The target is dehydrogenase/reductase SDR family member 11 from Lygus hesperus, possibly just one domain of it, and the binder is a nanobody. All structures and binding effects described here come from computation rather than experiment.

Target sequence: MSDLEGKVVIVTGASSGIGEAIVVQLVDAGLRVAGLARRIGRVEKLAQSLEGKKGALSPVKCDVSVEDEVKNAFAWVEANLGPPTALINNAGVLKQGVLTAHPVTV

Starting nanobody: QVKLEESGGGLVQAGGSLRLSCAASGRTDSILFMGWFRQTPGKERELVAAIASLRGPTHYADSVKGRFTISRDNAKSTVYLQMNSLKPEDTAVYYCAAYTFRTFEDYWGPGTQVTVSS

Computed backbone of the complex, before any changes:
Amino acid sequence: MSDLEGKVVIVTGASSGIGEAIVVQLVDAGLRVAGLARRIGRVEKLAQSLEGKKGALSPVKCDVSVEDEVKNAFAWVEANLGPPTALINNAGVLKQGVLTAHPVTV
Amino acid sequence: QVKLEESGGGLVQAGGSLRLSCAASGRTDSILFMGWFRQTPGKERELVAAIASLRGPTHYADSVKGRFTISRDNAKSTVYLQMNSLKPEDTAVYYCAAYTFRTFEDYWGPGTQVTVSS
Repeated sequence: MSDLEGKVVIVTGASSGIGEAIVVQLVDAGLRVAGLARRIGRVEKLAQSLEGKKGALSPVKCDVSVEDEVKNAFAWVEANLGPPTALINNAGVLKQGVLTAHPVTV
Repeated sequence: QVKLEESGGGLVQAGGSLRLSCAASGRTDSILFMGWFRQTPGKERELVAAIASLRGPTHYADSVKGRFTISRDNAKSTVYLQMNSLKPEDTAVYYCAAYTFRTFEDYWGPGTQVTVSS
């Protein structure tokens, strides 16, 4: 299906090497990506470098170990980008060694 | 969808080496990253190494850093795990996995047994 354009995806660990690669690939495919990271400087630079692509990257400062920060990040995404289609928990893979991907359906 | 097939497992003496291969077929253009996980009975699968499809950044578990190397052959959609200086603690079933953005699902191979004898 070619209708991935405009769908909203949340990526955790977006400042990591693998996280950055994931984000670029998703933006190239036309998705609206919220890139969550504790320190967003690298994600902000990445978002600038992706200007003009089919999709977009929105940096979101978030420490995924802090429940309230996660709740606030998701609320921001819903309010500003729309309901997310999927969560790619890249930070969980890097820290916990568990491949976790969660389709989010409305 | 994506299909994964592992090969290269087997029995090896401690200190030895093995090279695992994982061939991906199907809609491989939607793969975001691939990786190797391992599992011993009664324990959760643990990440061993991962490699992103775009530009190939890698990640390794602390227990294998300096001993294992993940790499990718773009021409064949194949990911490799070079395992050197093997220890009995590395004995496990090794699974290849891929995560795709088309379905937002993880795909797994059937696994290959690696046994390291002391």

Residues are numbered sequentially along each chain, not by an antibody scheme. The binder's CDR1 and CDR2 loops lie along a target helix, with Leu32 against its Ile22, Gln25 and Leu26, and Pro57 against its Gly17, Ile18 and Ala21. From CDR3, Phe101 reaches the target's Leu4 and Ala29, while Tyr99 and Phe104 rest on the strand carrying its Ile88. Framework residues meet the target's loop from Gly97 to Leu99.

Each round modifies the baseline, the best design so far, and is compared with it.

## Round 1: position 33

With leucine in place of Phe33, predicted affinity is about the same. The ring packs against the target's Ile22 and Leu99, whereas leucine meets Ile18, and the binder's Arg102 gains a salt bridge to the target's Asp3. These changes may offset one another. The baseline stays.

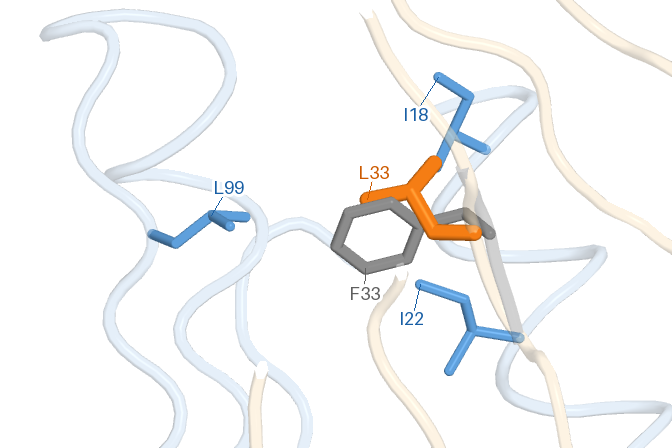
Leucine in place of Phe33, with the old side chain gray, the new one orange and the target's Ile18, Ile22 and Leu99 blue. Each close-up shows one of several predicted models, with close polar atoms joined by dashes; a bond that most other predictions lack is treated as absent in the text.

## Round 2: positions 57 and 106

Leucine in place of Pro57 and phenylalanine in place of Asp106 make predicted binding far weaker. Proline had fitted against the target's Gly17, Ile18 and Ala21, and aspartate against Leu99. The variant cannot be placed reliably, so the cause is uncertain, and both are discarded.

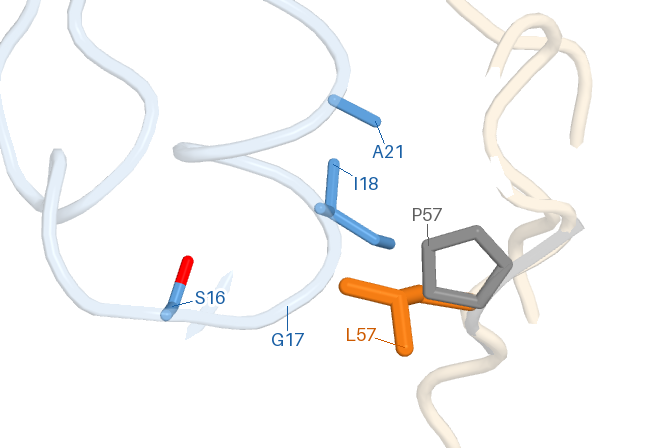
Leucine at 57, overlaid on the earlier pose, near the target's Gly17, Ile18 and Ala21.

## Round 3: position 106

Tyrosine in place of Asp106 gives higher predicted affinity. Both touch the target's Leu99, but a ring is plausibly a better partner for leucine than a carboxylate, which is costly to shield from water. The binder's Arg102 also pairs with the target's Asp3, although Phe37 and Trp108 lose the target's Leu99. Tyr106 joins the baseline.

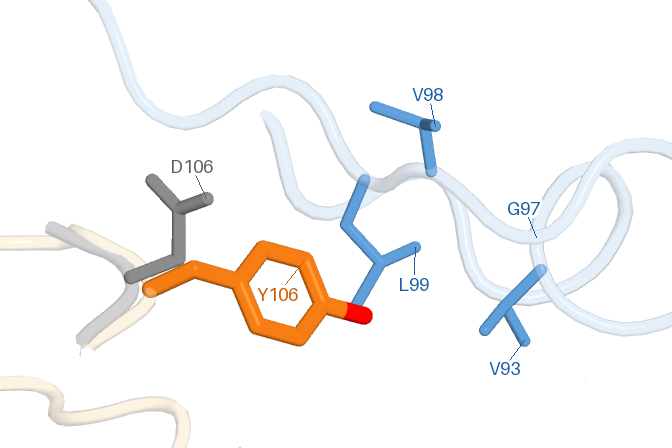
Tyrosine in place of Asp106, beside the target's Val98 and Leu99.

## Round 4: positions 101 and 106

Given serine in place of Phe101 and arginine in place of Tyr106, the design is predicted to bind far more weakly. Phenylalanine had covered the target's Leu4, Leu26 and Ala29; serine only grazes the leucines. Arginine fails to hold the target's Leu99. Lost hydrophobic packing at either site could be responsible, and neither is kept.

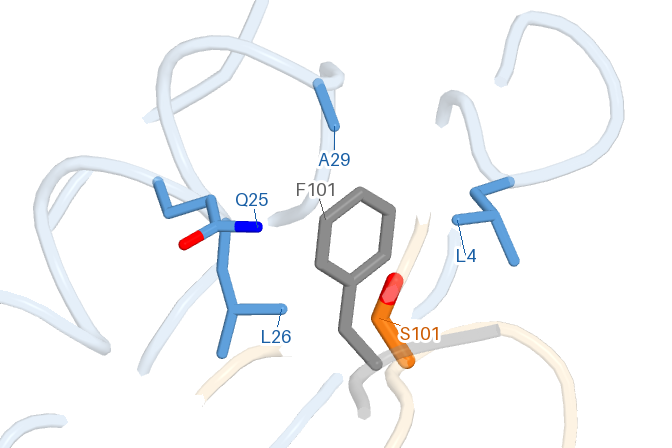
Serine in place of Phe101, with the target's Leu4, Leu26 and Ala29.

## Round 5: positions 52 and 104

Glycine in place of Ala52, with tyrosine in place of Phe104, is expected to hurt greatly. Alanine had touched the target's Ile18, and phenylalanine its Val9, Thr85 and Ala86. Removing a methyl or burying a hydroxyl could be costly, but no dependable pose emerges to check. The baseline stands.

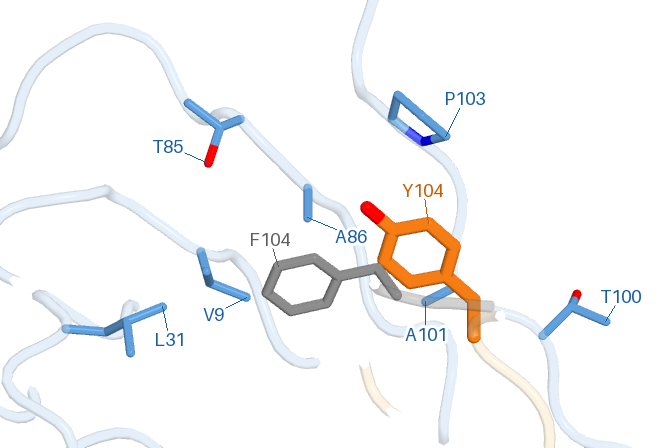
Tyrosine in place of Phe104, near the target's Val9, Thr85 and Ala86.

## Round 6: positions 32 and 54

With arginine in place of Leu32 and valine in place of Leu54, predicted affinity is much lower. Leu32 had nestled among the target's Ile22, Gln25 and Leu26, and Leu54 against Val24. A charge in that largely nonpolar patch is a reasonable suspect, though the variant's position is unresolved. Both are dropped.

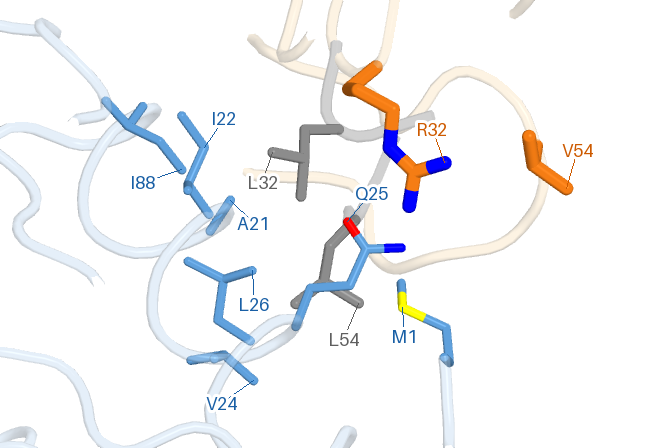
Arginine at 32 and valine at 54, by the target's Ile22, Val24, Gln25 and Leu26.

## Round 7: positions 31 and 54

Threonine in place of Ile31 and isoleucine in place of Leu54 leave predicted binding essentially unchanged. Position 31 keeps its backbone hydrogen bond to the target's Gln25. Isoleucine extends the contact with the target's Val24 to Ala21 and Gln25, and the binder's Arg55 pairs with the target's Glu20. However, Tyr106 loses the target's Leu99, perhaps cancelling these gains. Neither is adopted.

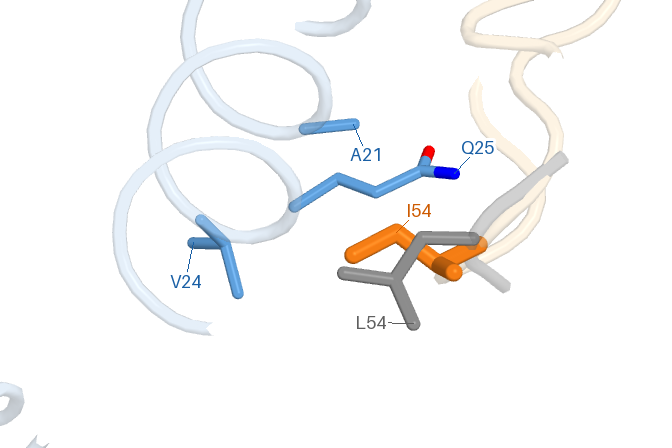
Isoleucine in place of Leu54, with the target's Ala21, Val24 and Gln25.

## Round 8: positions 31 and 53

Combining threonine in place of Ile31 with glycine in place of Ser53 leads to far weaker predicted binding. Both original residues lie by the target's Gln25, serine only brushing it. No trustworthy pose results, but Thr31 was tolerated in round 7, so suspicion falls on glycine loosening CDR2. The baseline is retained.

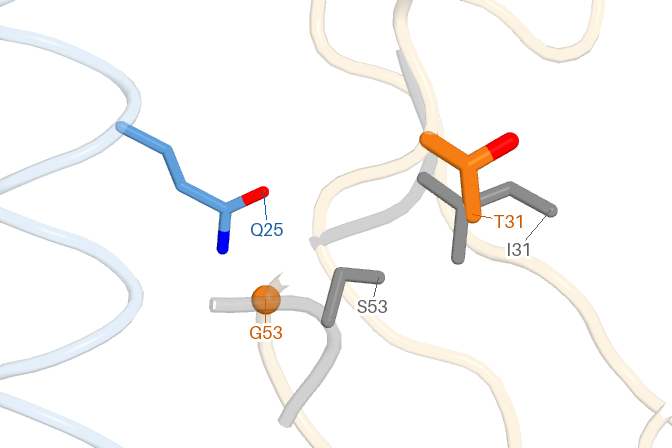
Threonine at 31 and glycine at 53, with the target's Gln25.

## Round 9: positions 33 and 54

With tyrosine in place of Phe33 and isoleucine in place of Leu54, the design is predicted to bind more tightly. Tyrosine keeps the target's Ile22 but gives up Ile18 and Leu99, which the binder's Pro57 and Phe37 respectively pick up. Isoleucine again spreads from the target's Val24 to Ala21 and Gln25. Better shared packing may explain the gain, though neither substitution is isolated. Both are carried forward.

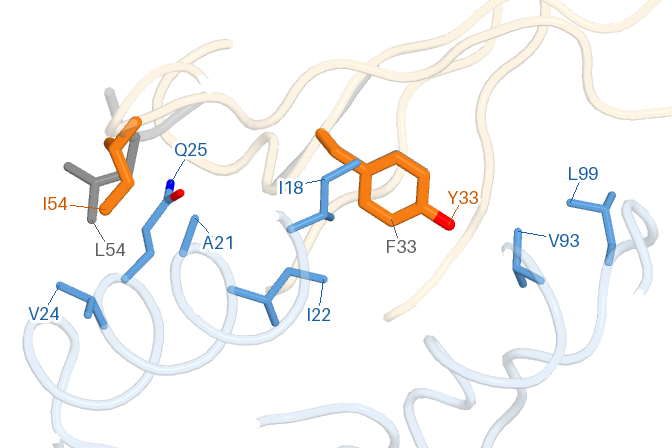
Isoleucine at 54 and tyrosine at 33, near the target's Ala21, Ile22, Val24 and Gln25.

## Round 10: positions 59 and 99

Asparagine in place of His59 and glutamate in place of Tyr99 lower predicted affinity. Asparagine still touches the target's Leu94 but lacks histidine's hydrogen bond to its backbone. Glutamate keeps tyrosine's neighbors, the target's Ile88 and Ala101, while bringing a charge to them. Either could account for the loss, and both are set aside.

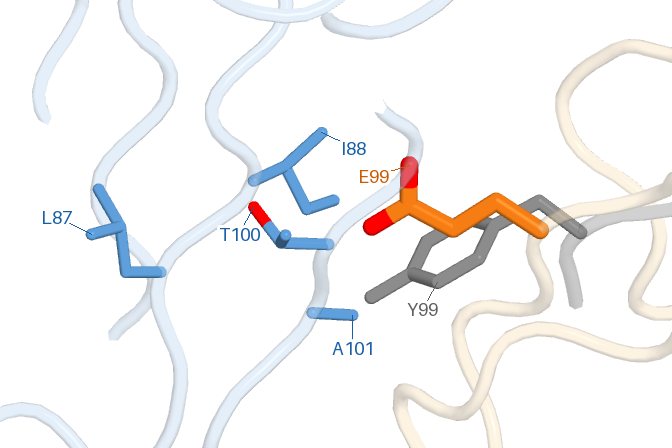
Glutamate in place of Tyr99, beside the target's Ile88 and Ala101.

## Round 11: positions 53 and 102

Threonine in place of Ser53, together with tyrosine in place of Arg102, is expected to hurt. Threonine sits more fully against the target's Gln25, but tyrosine gives up arginine's salt bridge to Asp3 and most of its packing on Leu4. A ring may fit poorly here, though the two effects cannot be separated. The baseline holds.

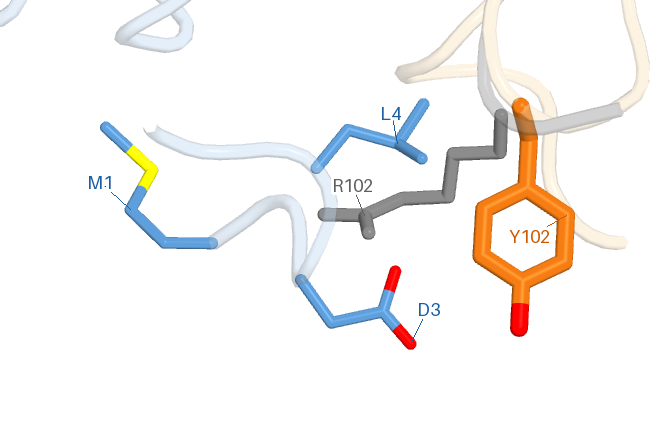
Tyrosine in place of Arg102, near the target's Met1, Asp3 and Leu4.

## Round 12: positions 57 and 102

For leucine in place of Pro57 and lysine in place of Arg102, predicted binding is much weaker. Leucine retains the target's Gly17 but loses Ile18 and Ala21, and lysine forms no bridge to Asp3. Both variants with Leu57 fare badly, suggesting that proline's compact ring matters. Neither substitution is kept.

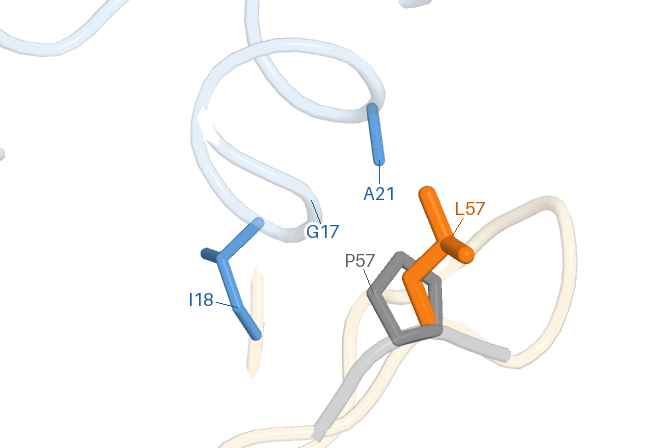
Leucine in place of Pro57, with the target's Gly17, Ile18 and Ala21.

## Round 13: position 32

Glutamine in place of Leu32 sharply lowers predicted affinity. The packing against the target's Ile22, Gln25 and Leu26 gives way to no clear pose at all. This lone substitution, consistent with arginine in round 6, suggests that the site needs a nonpolar side chain. Leu32 stays.

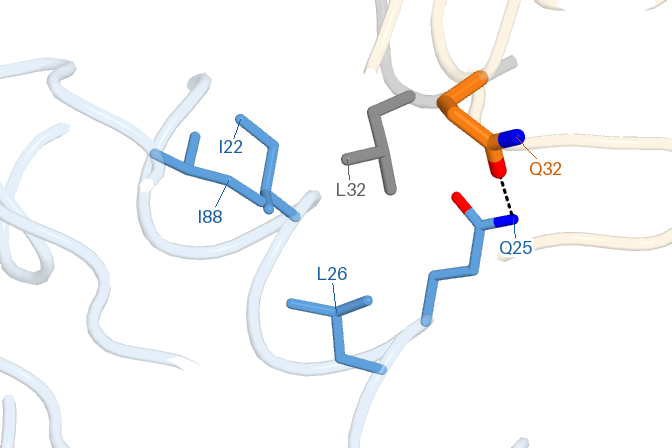
Glutamine in place of Leu32, among the target's Ile22, Gln25 and Leu26.

## Round 14: positions 101 and 106

With tyrosine in place of Phe101 and leucine in place of Tyr106, predicted affinity hardly moves. The new ring preserves packing on the target's Leu4, Leu26 and Ala29, though not Gln25. Leucine has no lasting contact with the target's Leu99, so that contact appears dispensable in this pairing. The baseline is unchanged.

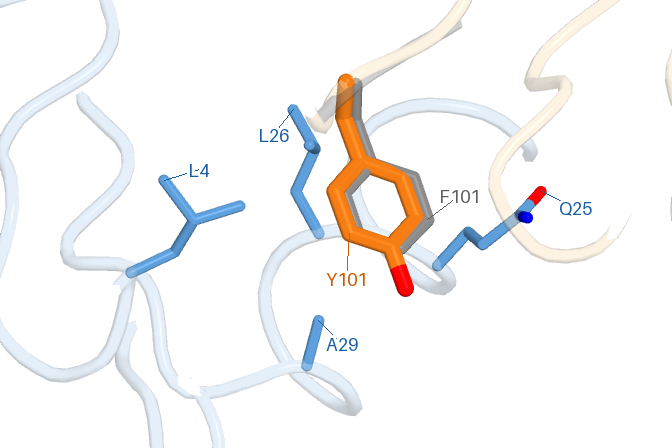
Tyrosine in place of Phe101, beside the target's Leu4, Leu26 and Ala29.

## Round 15: positions 29 and 101

Leucine in place of Asp29 and methionine in place of Phe101 yield stronger predicted binding. Aspartate only skimmed the target's Gln25, whereas Leu29 makes a backbone hydrogen bond to it. Flexible methionine keeps the target's Leu4, Leu26 and Ala29 and reaches Met1, with Gln25 dropping away. Either substitution could supply the gain, and both enter the baseline.

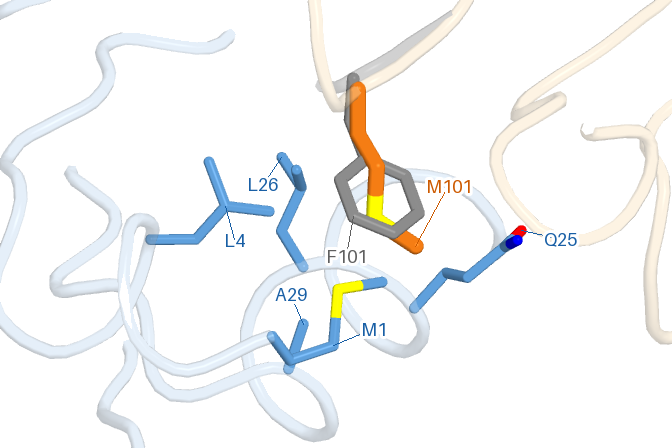
Methionine in place of Phe101, with the target's Met1, Leu4, Leu26 and Ala29.

## Round 16: positions 51 and 58

Valine in place of Ile51 and proline in place of Thr58 are expected to hurt badly. Both original residues only graze the target's Ile18, as valine still does. Yet the binder's Pro57 loses that residue, and its Leu47 stops packing on the target's Gly97. Proline may distort CDR2, with effects beyond its own site. Both are rejected.

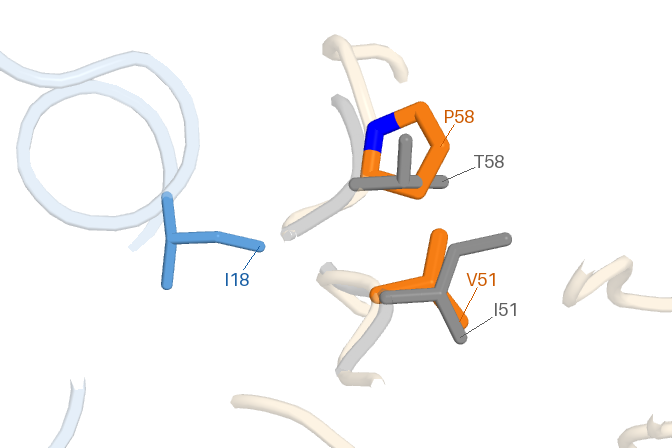
Valine at 51 and proline at 58, near the target's Ile18.

## Round 17: positions 54 and 55

With leucine in place of Ile54 and glycine in place of Arg55, the design is predicted to bind more weakly. Leucine keeps the target's Val24 but loses Ala21 and Gln25, and glycine forfeits arginine's packing on Val24. The binder's Leu47 also loses its backbone bond to the target's Gly97, hinting at a wider shift. The baseline remains.

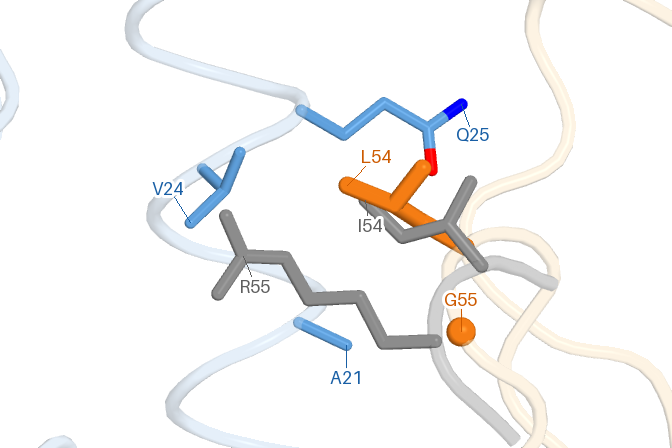
Leucine at 54 and glycine at 55, with the target's Ala21, Val24 and Gln25.

## Round 18: positions 102 and 105

Serine in place of Arg102 and glycine in place of Glu105 raise predicted affinity. The salt bridge to the target's Asp3 disappears, and neither new residue makes a stable contact, so the contacts do not explain the gain. Losing that bridge is therefore unlikely to be the whole story in rounds 11 and 12. Both substitutions are adopted.

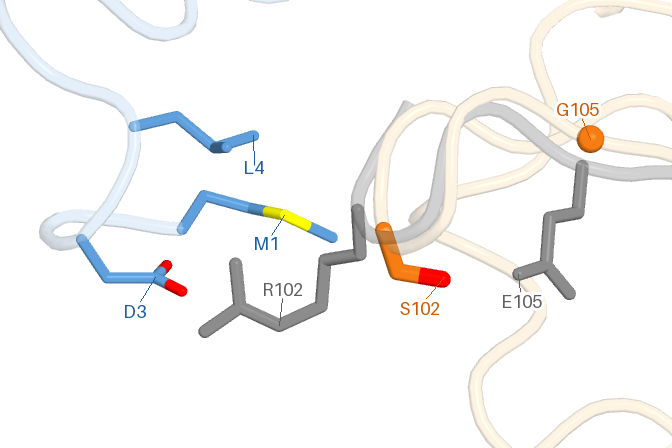
Serine at 102 and glycine at 105, with the target's Met1, Asp3 and Leu4.

## Round 19: position 31

Proline in place of Ile31 weakens predicted binding. Position 31 keeps its backbone hydrogen bond to the target's Gln25, but the binder's Leu29 loses its own. Proline's restricted backbone probably reshapes CDR1. Ile31 stays.

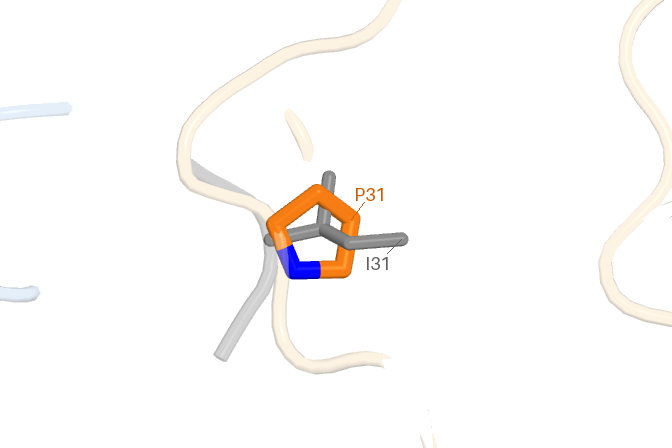
Proline in place of Ile31, with no target residue near enough to draw.

## What this target wants

The best design is the baseline from round 18, carrying Leu29, Tyr33, Ile54, Met101, Ser102, Gly105 and Tyr106. Its interface is confidently modelled, and its predicted affinity is far higher than the starting design's.

Final nanobody: QVKLEESGGGLVQAGGSLRLSCAASGRTLSILYMGWFRQTPGKERELVAAIASIRGPTHYADSVKGRFTISRDNAKSTVYLQMNSLKPEDTAVYYCAAYTMSTFGYYWGPGTQVTVSS

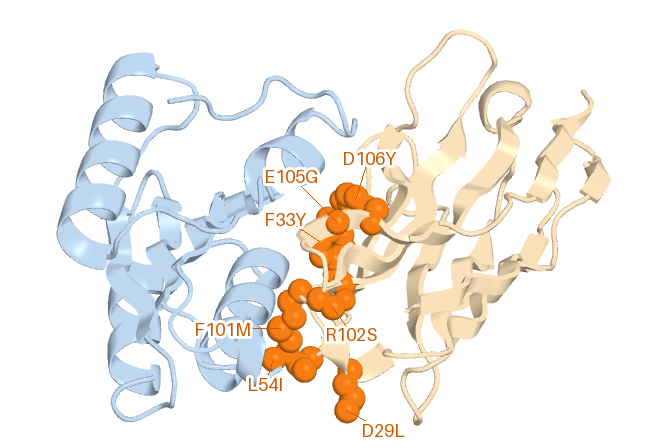
The final complex, with the target pale blue, the binder pale orange and side chains that differ from the start as orange spheres.

The predictions favor hydrophobic coverage of the target's helix from Gly17 to Ala29. The clearest requirement is a nonpolar residue at binder position 32. With less certainty, they favor proline at 57, isoleucine at 54 paired with tyrosine at 33, and methionine or an aromatic ring at 101. Aromatic residues at binder positions 99 and 104 cover the target's Ile88, and tyrosine is preferred to aspartate at 106, beside the target's Leu99.

Hydrogen bonds involving the backbone complete the predicted interface, linking binder positions 29 and 31 to the target's Gln25, Leu47 to its Gly97, and His59 to its Leu94. The salt bridge to the target's Asp3 appears optional.

The predictions argue against polar or charged replacements at 32, probably also serine at 101 and glutamate at 99, and against proline at 31. New glycines or prolines in CDR2 also accompany losses, although always alongside another substitution.